# Substitutions in a minibinder for a TrmB family regulator

The target is a TrmB family transcriptional regulator from Gammaproteobacteria.

Target sequence: MSSPLNNLNSLNLGDLEVAILDQLWREKSATVKTVYSCMRADYGHSTANTIQSAMERLFRKGLLARTKQGHAYSYTPKVSREALVASFMTGMIQRFGSDPATSLSAFVDSNGLDEEALLTINQLIEERRSQGESK

Starting binder, the first template: DLREEIAILQEQLGDARRAIRILRREREEGGHHHDEHLNRAIRLLVKFARFFKSQLREVEEELANQ

Modelled complex:
């Protein structure tokens, strides 16, 4: 089974795309028109064309599914909130670069993380290091 | 290169802020204010955001001194 999380690790999602996903998680499914109307009330910016382009990008990235309803597509999210947050966490950890243990240790010492957070961070670091060494 | 470091930190900070927004909306809309796992995740992400913001400031100051 291919994992959507593998695709999420390489995604560059901007604020607009995340806002659209957030709207779709609330609506469960929506057309471009509905998303535009809801976001216009809350954010009062982007044009309908901009929203349409962003939703098409999310569909091409595999984050949305769609079905045709008359003359418009209805979009549904393919990923959960938790999966997307996990992908952001993984990306943040991977970007600690060639010396992630030192950088992460400084972060922990500065911020007073609890034991569960430290174990989670260490597990992610060990998984990244194992993958890098086998390559 | 300091400019590349700035770009990486900006991306990390953005990801942290977006993740925080997502989880806060889930807590608000789901009535999950007493979900300890959700609250811990939000607190961890806030700490990441503060760390990346601090690092970004330091690198930006270093670039300005060149």
């Amino acid at each position: 089974m291919s994992s959507p999380l593998n695709n999420l690790n390489s995604l560059n999602l901007g604020d607009l795309e995340v806002a659209i996903l957030d709207q779709l998680w609330r609506e469960k499914s929506a057309t471009v028109k509905t998303v535009y109307s809801c976001m216009r009330a809350d954010y009062g910016h982007s044009t309908a064309n901009t929203i349409q382009s962003a939703m098409e990008r999310l569909f091409r990235k595999g984050l949305l599914a769609r079905t045709k309803q008359g003359h418009a597509y209805s979009y549904t999210p393919k990923v959960s909130r938790e999966a997307l947050v996990a992908s952001f966490m993984t990306g943040m950890i991977q970007r600690f670069g060639s010396d992630p243990a030192t950088s992460l240790s400084a972060f922990v010492d500065s911020n007073g993380l609890d034991e569960e957070a430290l174990l989670t961070i260490n597990q992610l670091i060990e998984e990244r290091r194992s993958q890098g060494e086998s390559k | 290169d300091l400019r590349e470091e700035i770009a990486i930190l900006q991306e990390q900070l953005g990801d942290a802020r977006r993740a925080i927004r997502i989880l806060r909306r889930e807590r608000e809309e789901g009535g999950h204010h007493h979900d300890e796992h959700l609250n811990r995740a939000i607190r961890l992400l806030v700490k990441f955001a503060r760390f990346f913001k601090s690092q970004l400031r330091e690198v930006e100051e270093e670039l300005a001194n060149q």

All structures and binding effects are computed rather than measured, and could be mistaken.

## Variant 1

Problem: Does the L23A/F48H variant show enhanced predicted affinity over the template?

Solution: No, greatly diminished. In the template, L23 touches target V85, and F48 nestles among target F96, F107 and I121. The variant cannot be placed reliably; a shorter side chain and a more polar ring probably suit these hydrophobic patches poorly.

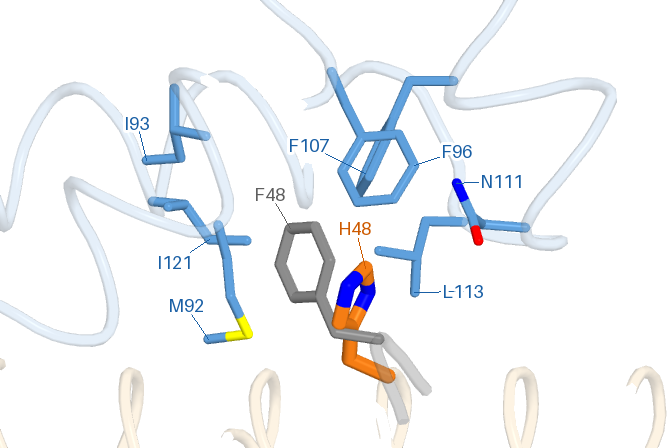
F48H, old side chain gray and new orange, with target residues including F96, F107 and I121 in blue. In every panel, a dashed line is a polar contact in that particular model; the text counts only contacts that most of the models share.

## Variant 2

Problem: Say what R25K, E26S and F52L do to the interaction with the target.

Solution: They are predicted to loosen it severely. R25 pairs with target D22, E26 rests on target R81, and F52 covers target M92 and F96. Without a dependable model of the variant, any of these sites could be responsible.

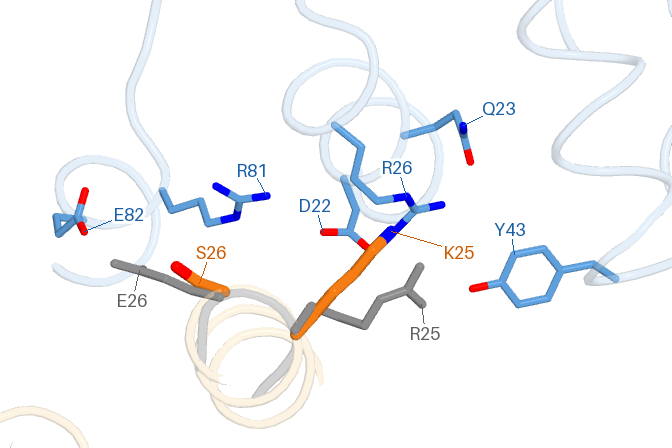
R25K and E26S, overlaid on the template pose, near target D22 and R81.

## Variant 3

Problem: True or false: F48H with F52A changes binding very little.

Solution: False; predicted binding deteriorates sharply. Both phenylalanines reach from the binder's second helix to target F96. No convincing complex emerges, plausibly because so much nonpolar surface disappears.

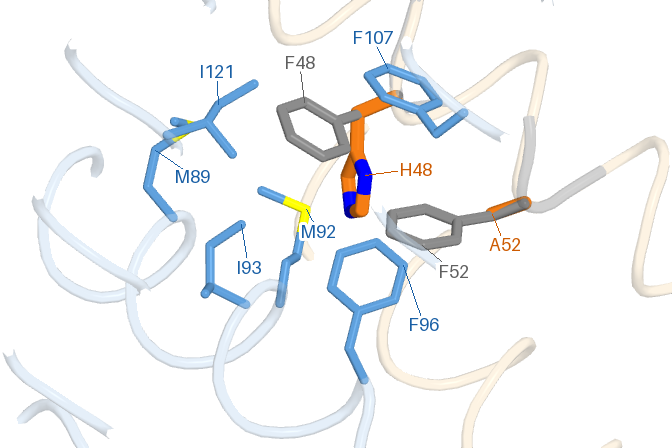
F48H and F52A, overlaid on the template pose, near target M92, F96 and F107.

## Variant 4

Problem: What happens to binding on introducing I8V and F52V?

Solution: Predicted binding decreases steeply. I8 leans on target R95, and F52 on target M92 and F96. The valines may be too short to reach, though their placement is uncertain.

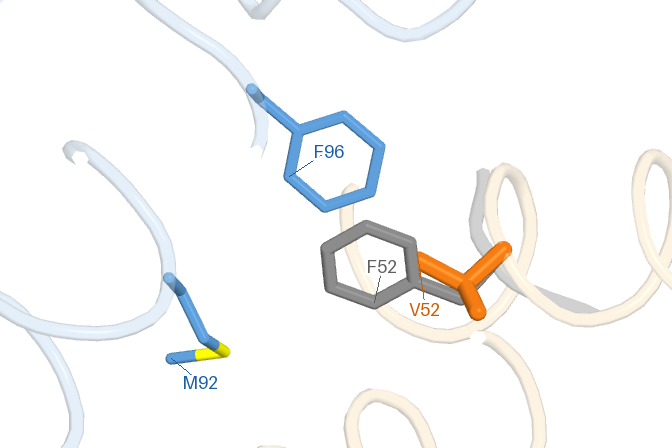
F52V beside target M92 and F96.

## Variant 5

Problem: Suppose someone swaps in A16L, L23D and R40A. Is that an upgrade for binding?

Solution: No, a large predicted downgrade, with no trustworthy pose. A16 only grazes target M92, L23 meets target V85, and R40 pairs with target E116. Added bulk, a charge beside valine or the lost salt bridge could each contribute.

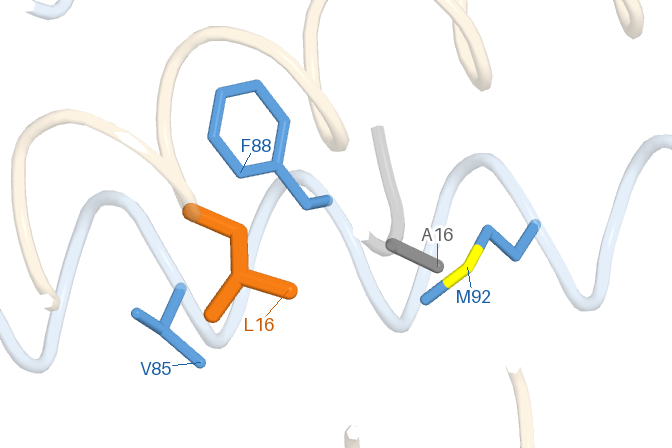
A16L, overlaid on the template pose, near target V85, F88 and M92.

## Variant 6

Problem: How would A19M, E29D and F52L change the interaction?

Solution: They are predicted to weaken it greatly. Binder A19 sits against target V85 and F88, where methionine may not fit. E29's salt bridge to target R26 and F52's hydrophobic contacts are also at stake, but the new arrangement is unresolved.

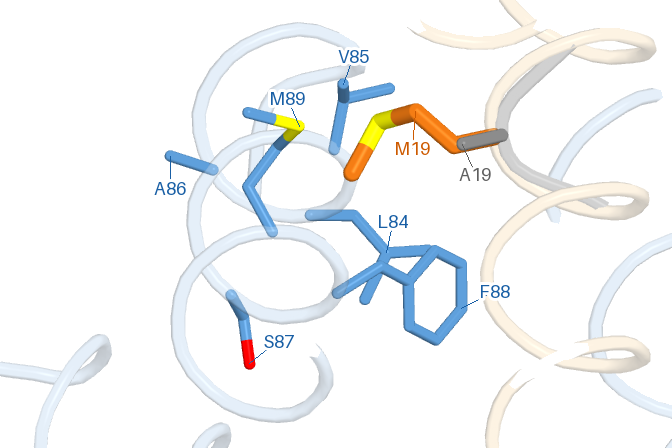
A19M, overlaid on the template pose, near target V85 and F88.

## Variant 7

Problem: Does E11Q enhance predicted affinity over the template?

Solution: Yes, it does. On the binder's first helix, E11 forms a salt bridge with target R95, whereas neutral Q11 lies against target N12. The bridge may be dispensable because binder E5 also pairs with R95 in this variant, which becomes the template.

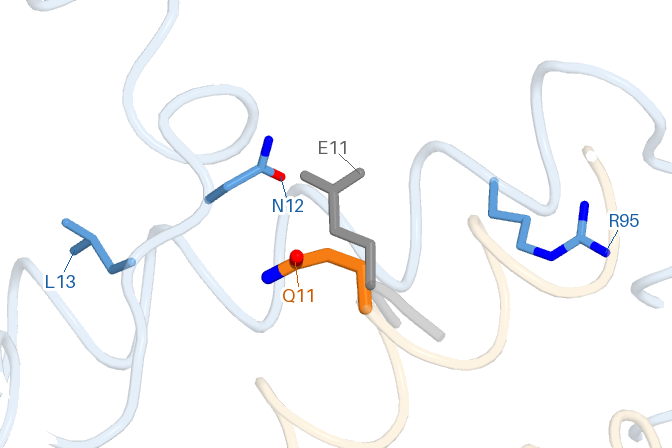
E11Q with target N12, L13 and R95.

## Variant 8

Problem: Say what E5K, R18M and F51L do to the interaction.

Solution: They loosen the modelled interaction drastically, leaving no reliable pose. E5 and R18 form salt bridges with target R95 and D15 respectively, while F51 contacts target F96, A106 and F107. Reversing one charge, erasing another and removing a ring could all hurt.

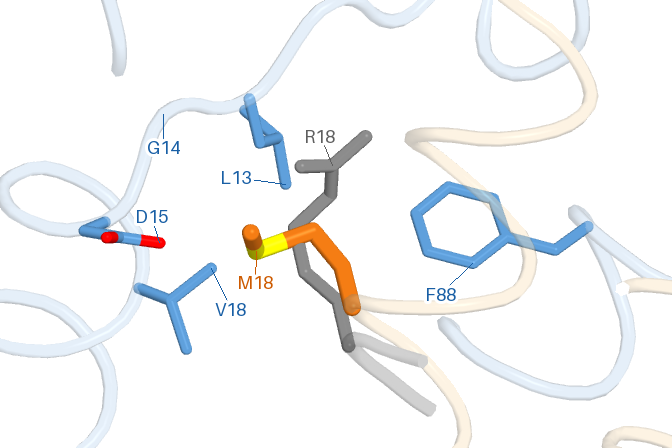
R18M near target G14, D15 and V18.

## Variant 9

Problem: True or false: L23Y, F48I and Q55N together change binding very little.

Solution: False; computed binding deteriorates badly. L23 touches target V85, F48 touches target M92, F96 and F107, and Q55 has no lasting partner. The reshaped hydrophobic positions are the likelier causes, although no credible complex confirms this.

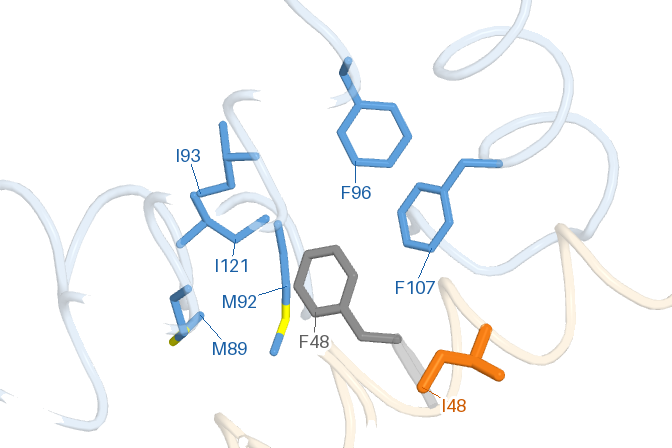
F48I, overlaid on the template pose, near target M92, F96 and F107.

## Variant 10

Problem: What happens to binding with Q12N, K47A and S54R?

Solution: Predicted binding increases. Q12 rests on target R95; the shorter binder N12 hydrogen-bonds to it and touches target M92. K47A trades a salt bridge with target D114 for nonpolar contact with target F107. Previously unengaged, position 54 gains a hydrogen bond to target S110. These gains apparently outweigh losses elsewhere, including H37's hydrogen bond to target Q123. All three substitutions carry forward.

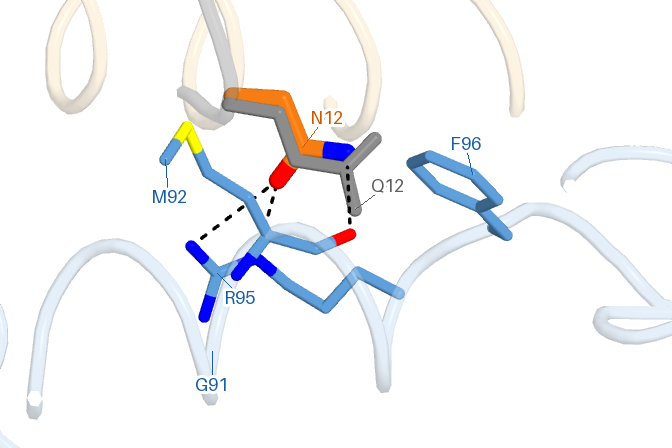
Q12N near target M92 and R95.

## Variant 11

Problem: Suppose N12F, D15W and I22F are swapped in. Is that an upgrade?

Solution: No, a major predicted downgrade. Binder N12 and D15 make polar contacts with target R95, and I22 fits among target V18, W25, R81, L84 and V85. Three bulky rings may overcrowd this face, though their positions remain unclear.

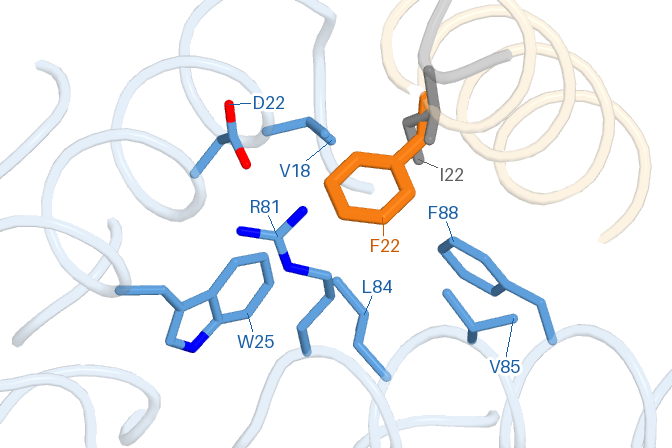
I22F among target V18, W25, L84 and V85.

## Variant 12

Problem: How would E29H, A47S and F48V change the interaction?

Solution: They are expected to weaken it severely. E29 pairs with target R26 and R81, while A47 and F48 share target F107. No firm pose results, perhaps because charge pairing and hydrophobic coverage both suffer.

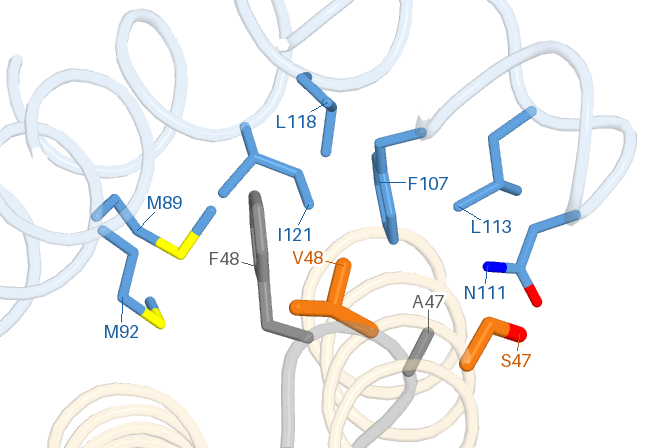
F48V and A47S near target F107 and I121.

## Variant 13

Problem: Does the D15Y/R25M/L45T variant show enhanced predicted affinity?

Solution: No, much diminished. Binder D15 and R25 pair with target R95 and D22 respectively, and L45 touches target M89. The variant's geometry is uncertain, so the cause stays open; tyrosine's bulk is one candidate.

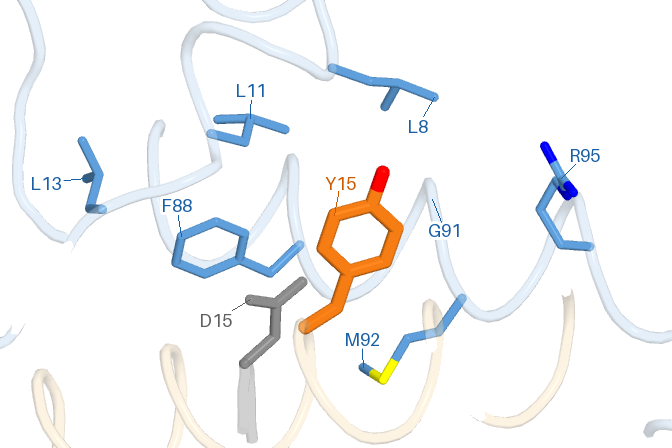
D15Y near target F88, M92 and R95.

## Variant 14

Problem: Say what F52V alone does to the interaction.

Solution: It greatly loosens the predicted interaction. F52 spans target M92 and F96, whereas V52 keeps no stable contact. F48 picks up target M92, evidently without compensating. This isolated substitution suggests that position 52 needs the ring's reach, and may help explain variants 2, 3, 4 and 6.

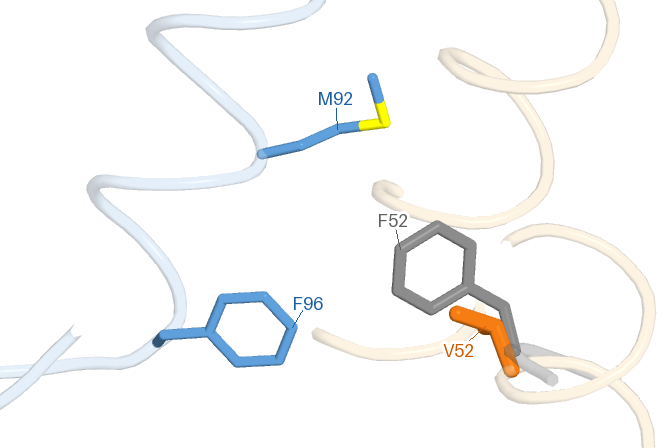
F52V with target M92 and F96.

## Variant 15

Problem: True or false: D15N with R25H changes binding very little.

Solution: False; predicted binding improves. N15 stays on target F88 but gives up the aspartate's contacts with target M92 and R95. H25 replaces arginine's salt bridge to target D22 with a hydrogen bond. Compact, largely neutral groups may be cheaper to bury here, and new packing, such as A47 against target N111, may help. Both substitutions join the template.

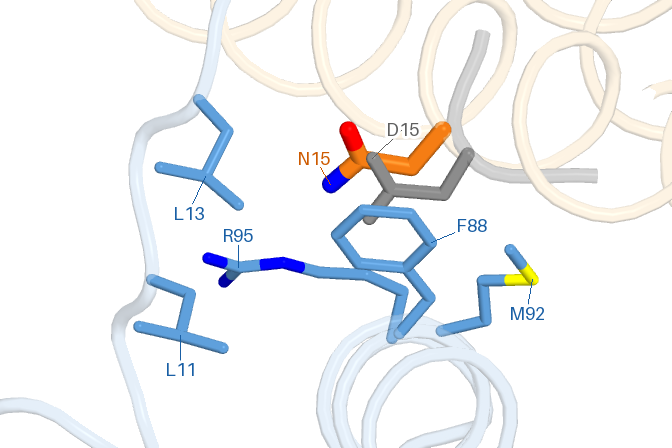
D15N near target F88, M92 and R95.

## Variant 16

Problem: What happens to binding on introducing L23A, L45M and F48I?

Solution: Computed binding falls sharply. L23 covers target V85, L45 target M89 and M92, and F48 target M92, F96, L104 and F107. The replacements cannot be located with confidence, but all are nonpolar, suggesting that size and shape matter too.

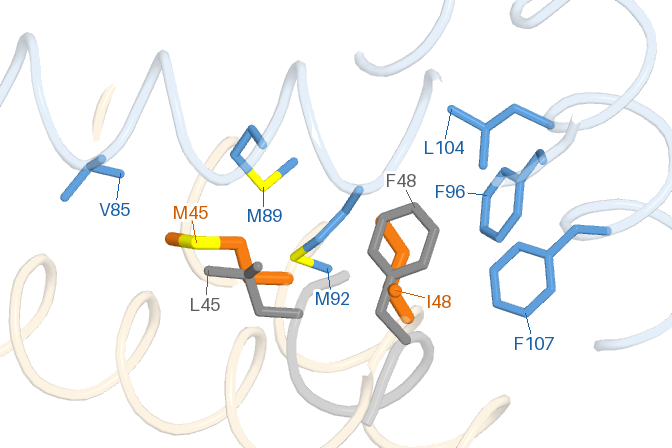
F48I and L45M near target M89, M92 and F107.

## Variant 17

Problem: Suppose someone swaps in E26Q, E29D and L45N. Is that an upgrade?

Solution: Yes, a predicted upgrade. Q26 still rests on target R81 and turns a likely repulsion from target E82 into a hydrogen bond. E29 pairs only with target R81, while D29 also engages target R26. N45 retains leucine's contact with target M89 but loses M92. Better charge matching plausibly contributes, though no substitution is isolated. All three are kept.

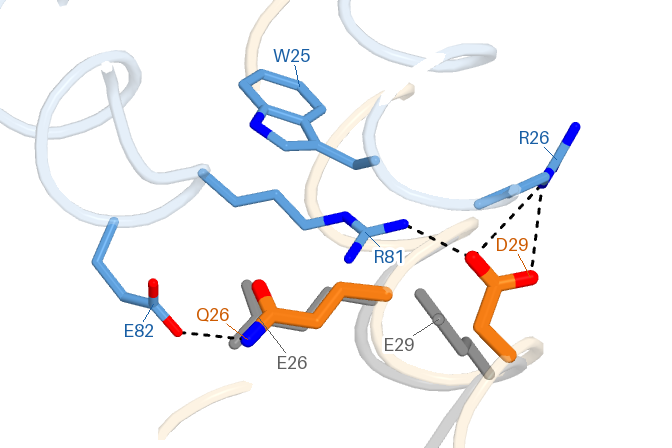
E29D and E26Q near target R26, R81 and E82.

## Variant 18

Problem: How would R21F and Q55N change the interaction?

Solution: They are predicted to strengthen it. R21 hardly reaches target D15, whereas F21 lies across target V18, A19 and D22. Q55 brushes target G97 and S103, and N55 has no persistent partner. The ring's added packing is a plausible explanation, untested alone. Both enter the template.

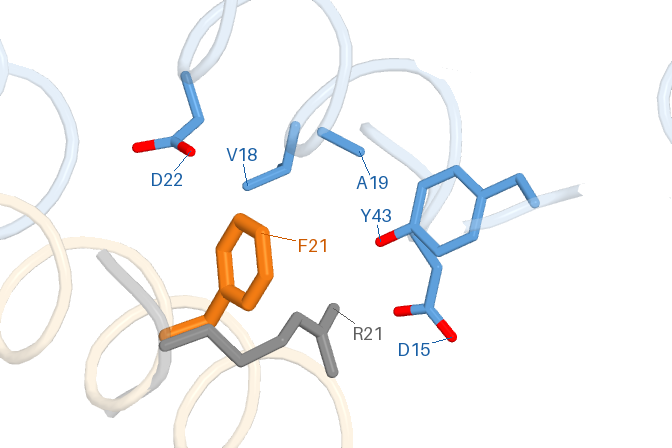
R21F near target V18, A19 and D22.

## Variant 19

Problem: Does the F51T/F52Q variant show enhanced predicted affinity?

Solution: No, strongly diminished. Together the rings cover target M92, F96 and F107. T51 instead touches target N111, which Q52 only skims. The polar replacements appear to abandon the hydrophobic patch, and L44 also loses target F107.

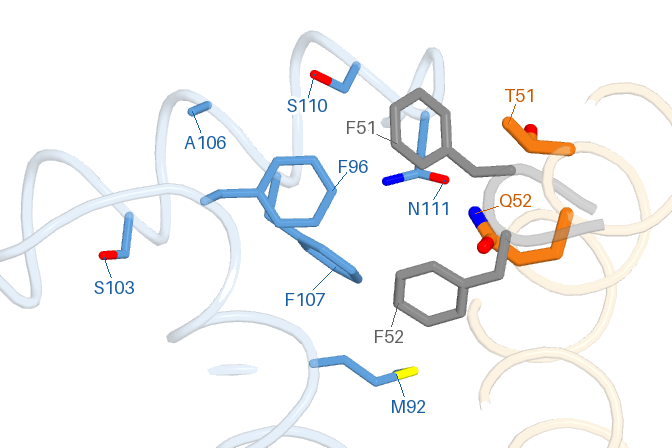
F51T and F52Q near target F96, F107 and N111.

## What the target wants

The best design is variant 18, predicted to bind far better than the start. It carries E11Q, Q12N, D15N, R21F, R25H, E26Q, E29D, L45N, K47A, S54R and Q55N.

Final sequence: DLREEIAILQQNLGNARRAIFILRHQREDGGHHHDEHLNRAIRLNVAFARFFKRNLREVEEELANQ

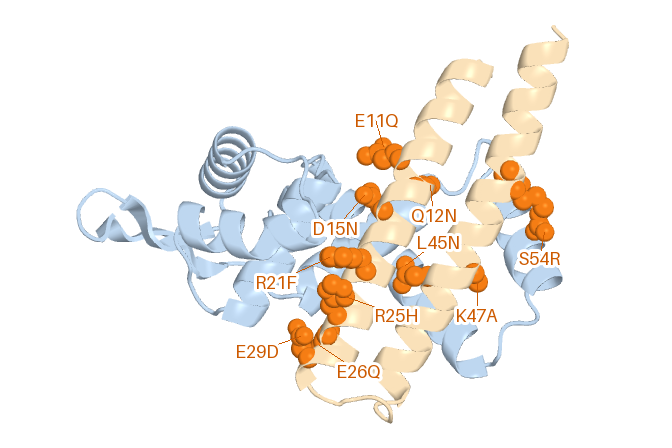
The final complex, with target pale blue, binder pale orange and substituted side chains as orange spheres.

On the binder's second helix, the predictions favor phenylalanines at 48, 51 and 52, covering target M92, F96 and F107, with a small alanine at 47 alongside. The evidence is firmest for F52, the only one changed alone.

On the first helix, they favor nonpolar A19, F21, I22 and L23 around target V18 and V85. Compact polar residues suit the flanking sites: asparagines at 12 and 15 near target R95 and F88, histidine at 25 by target D22, glutamine at 26 by target E82, and aspartate at 29 facing target R26 and R81.

Mostly on evidence from combined substitutions, the predictions discourage replacing the second helix's phenylalanines, disturbing L23, or adding bulk at 12, 15, 19 and 22. Salt bridges need not all be preserved, since several disappear as predicted binding improves.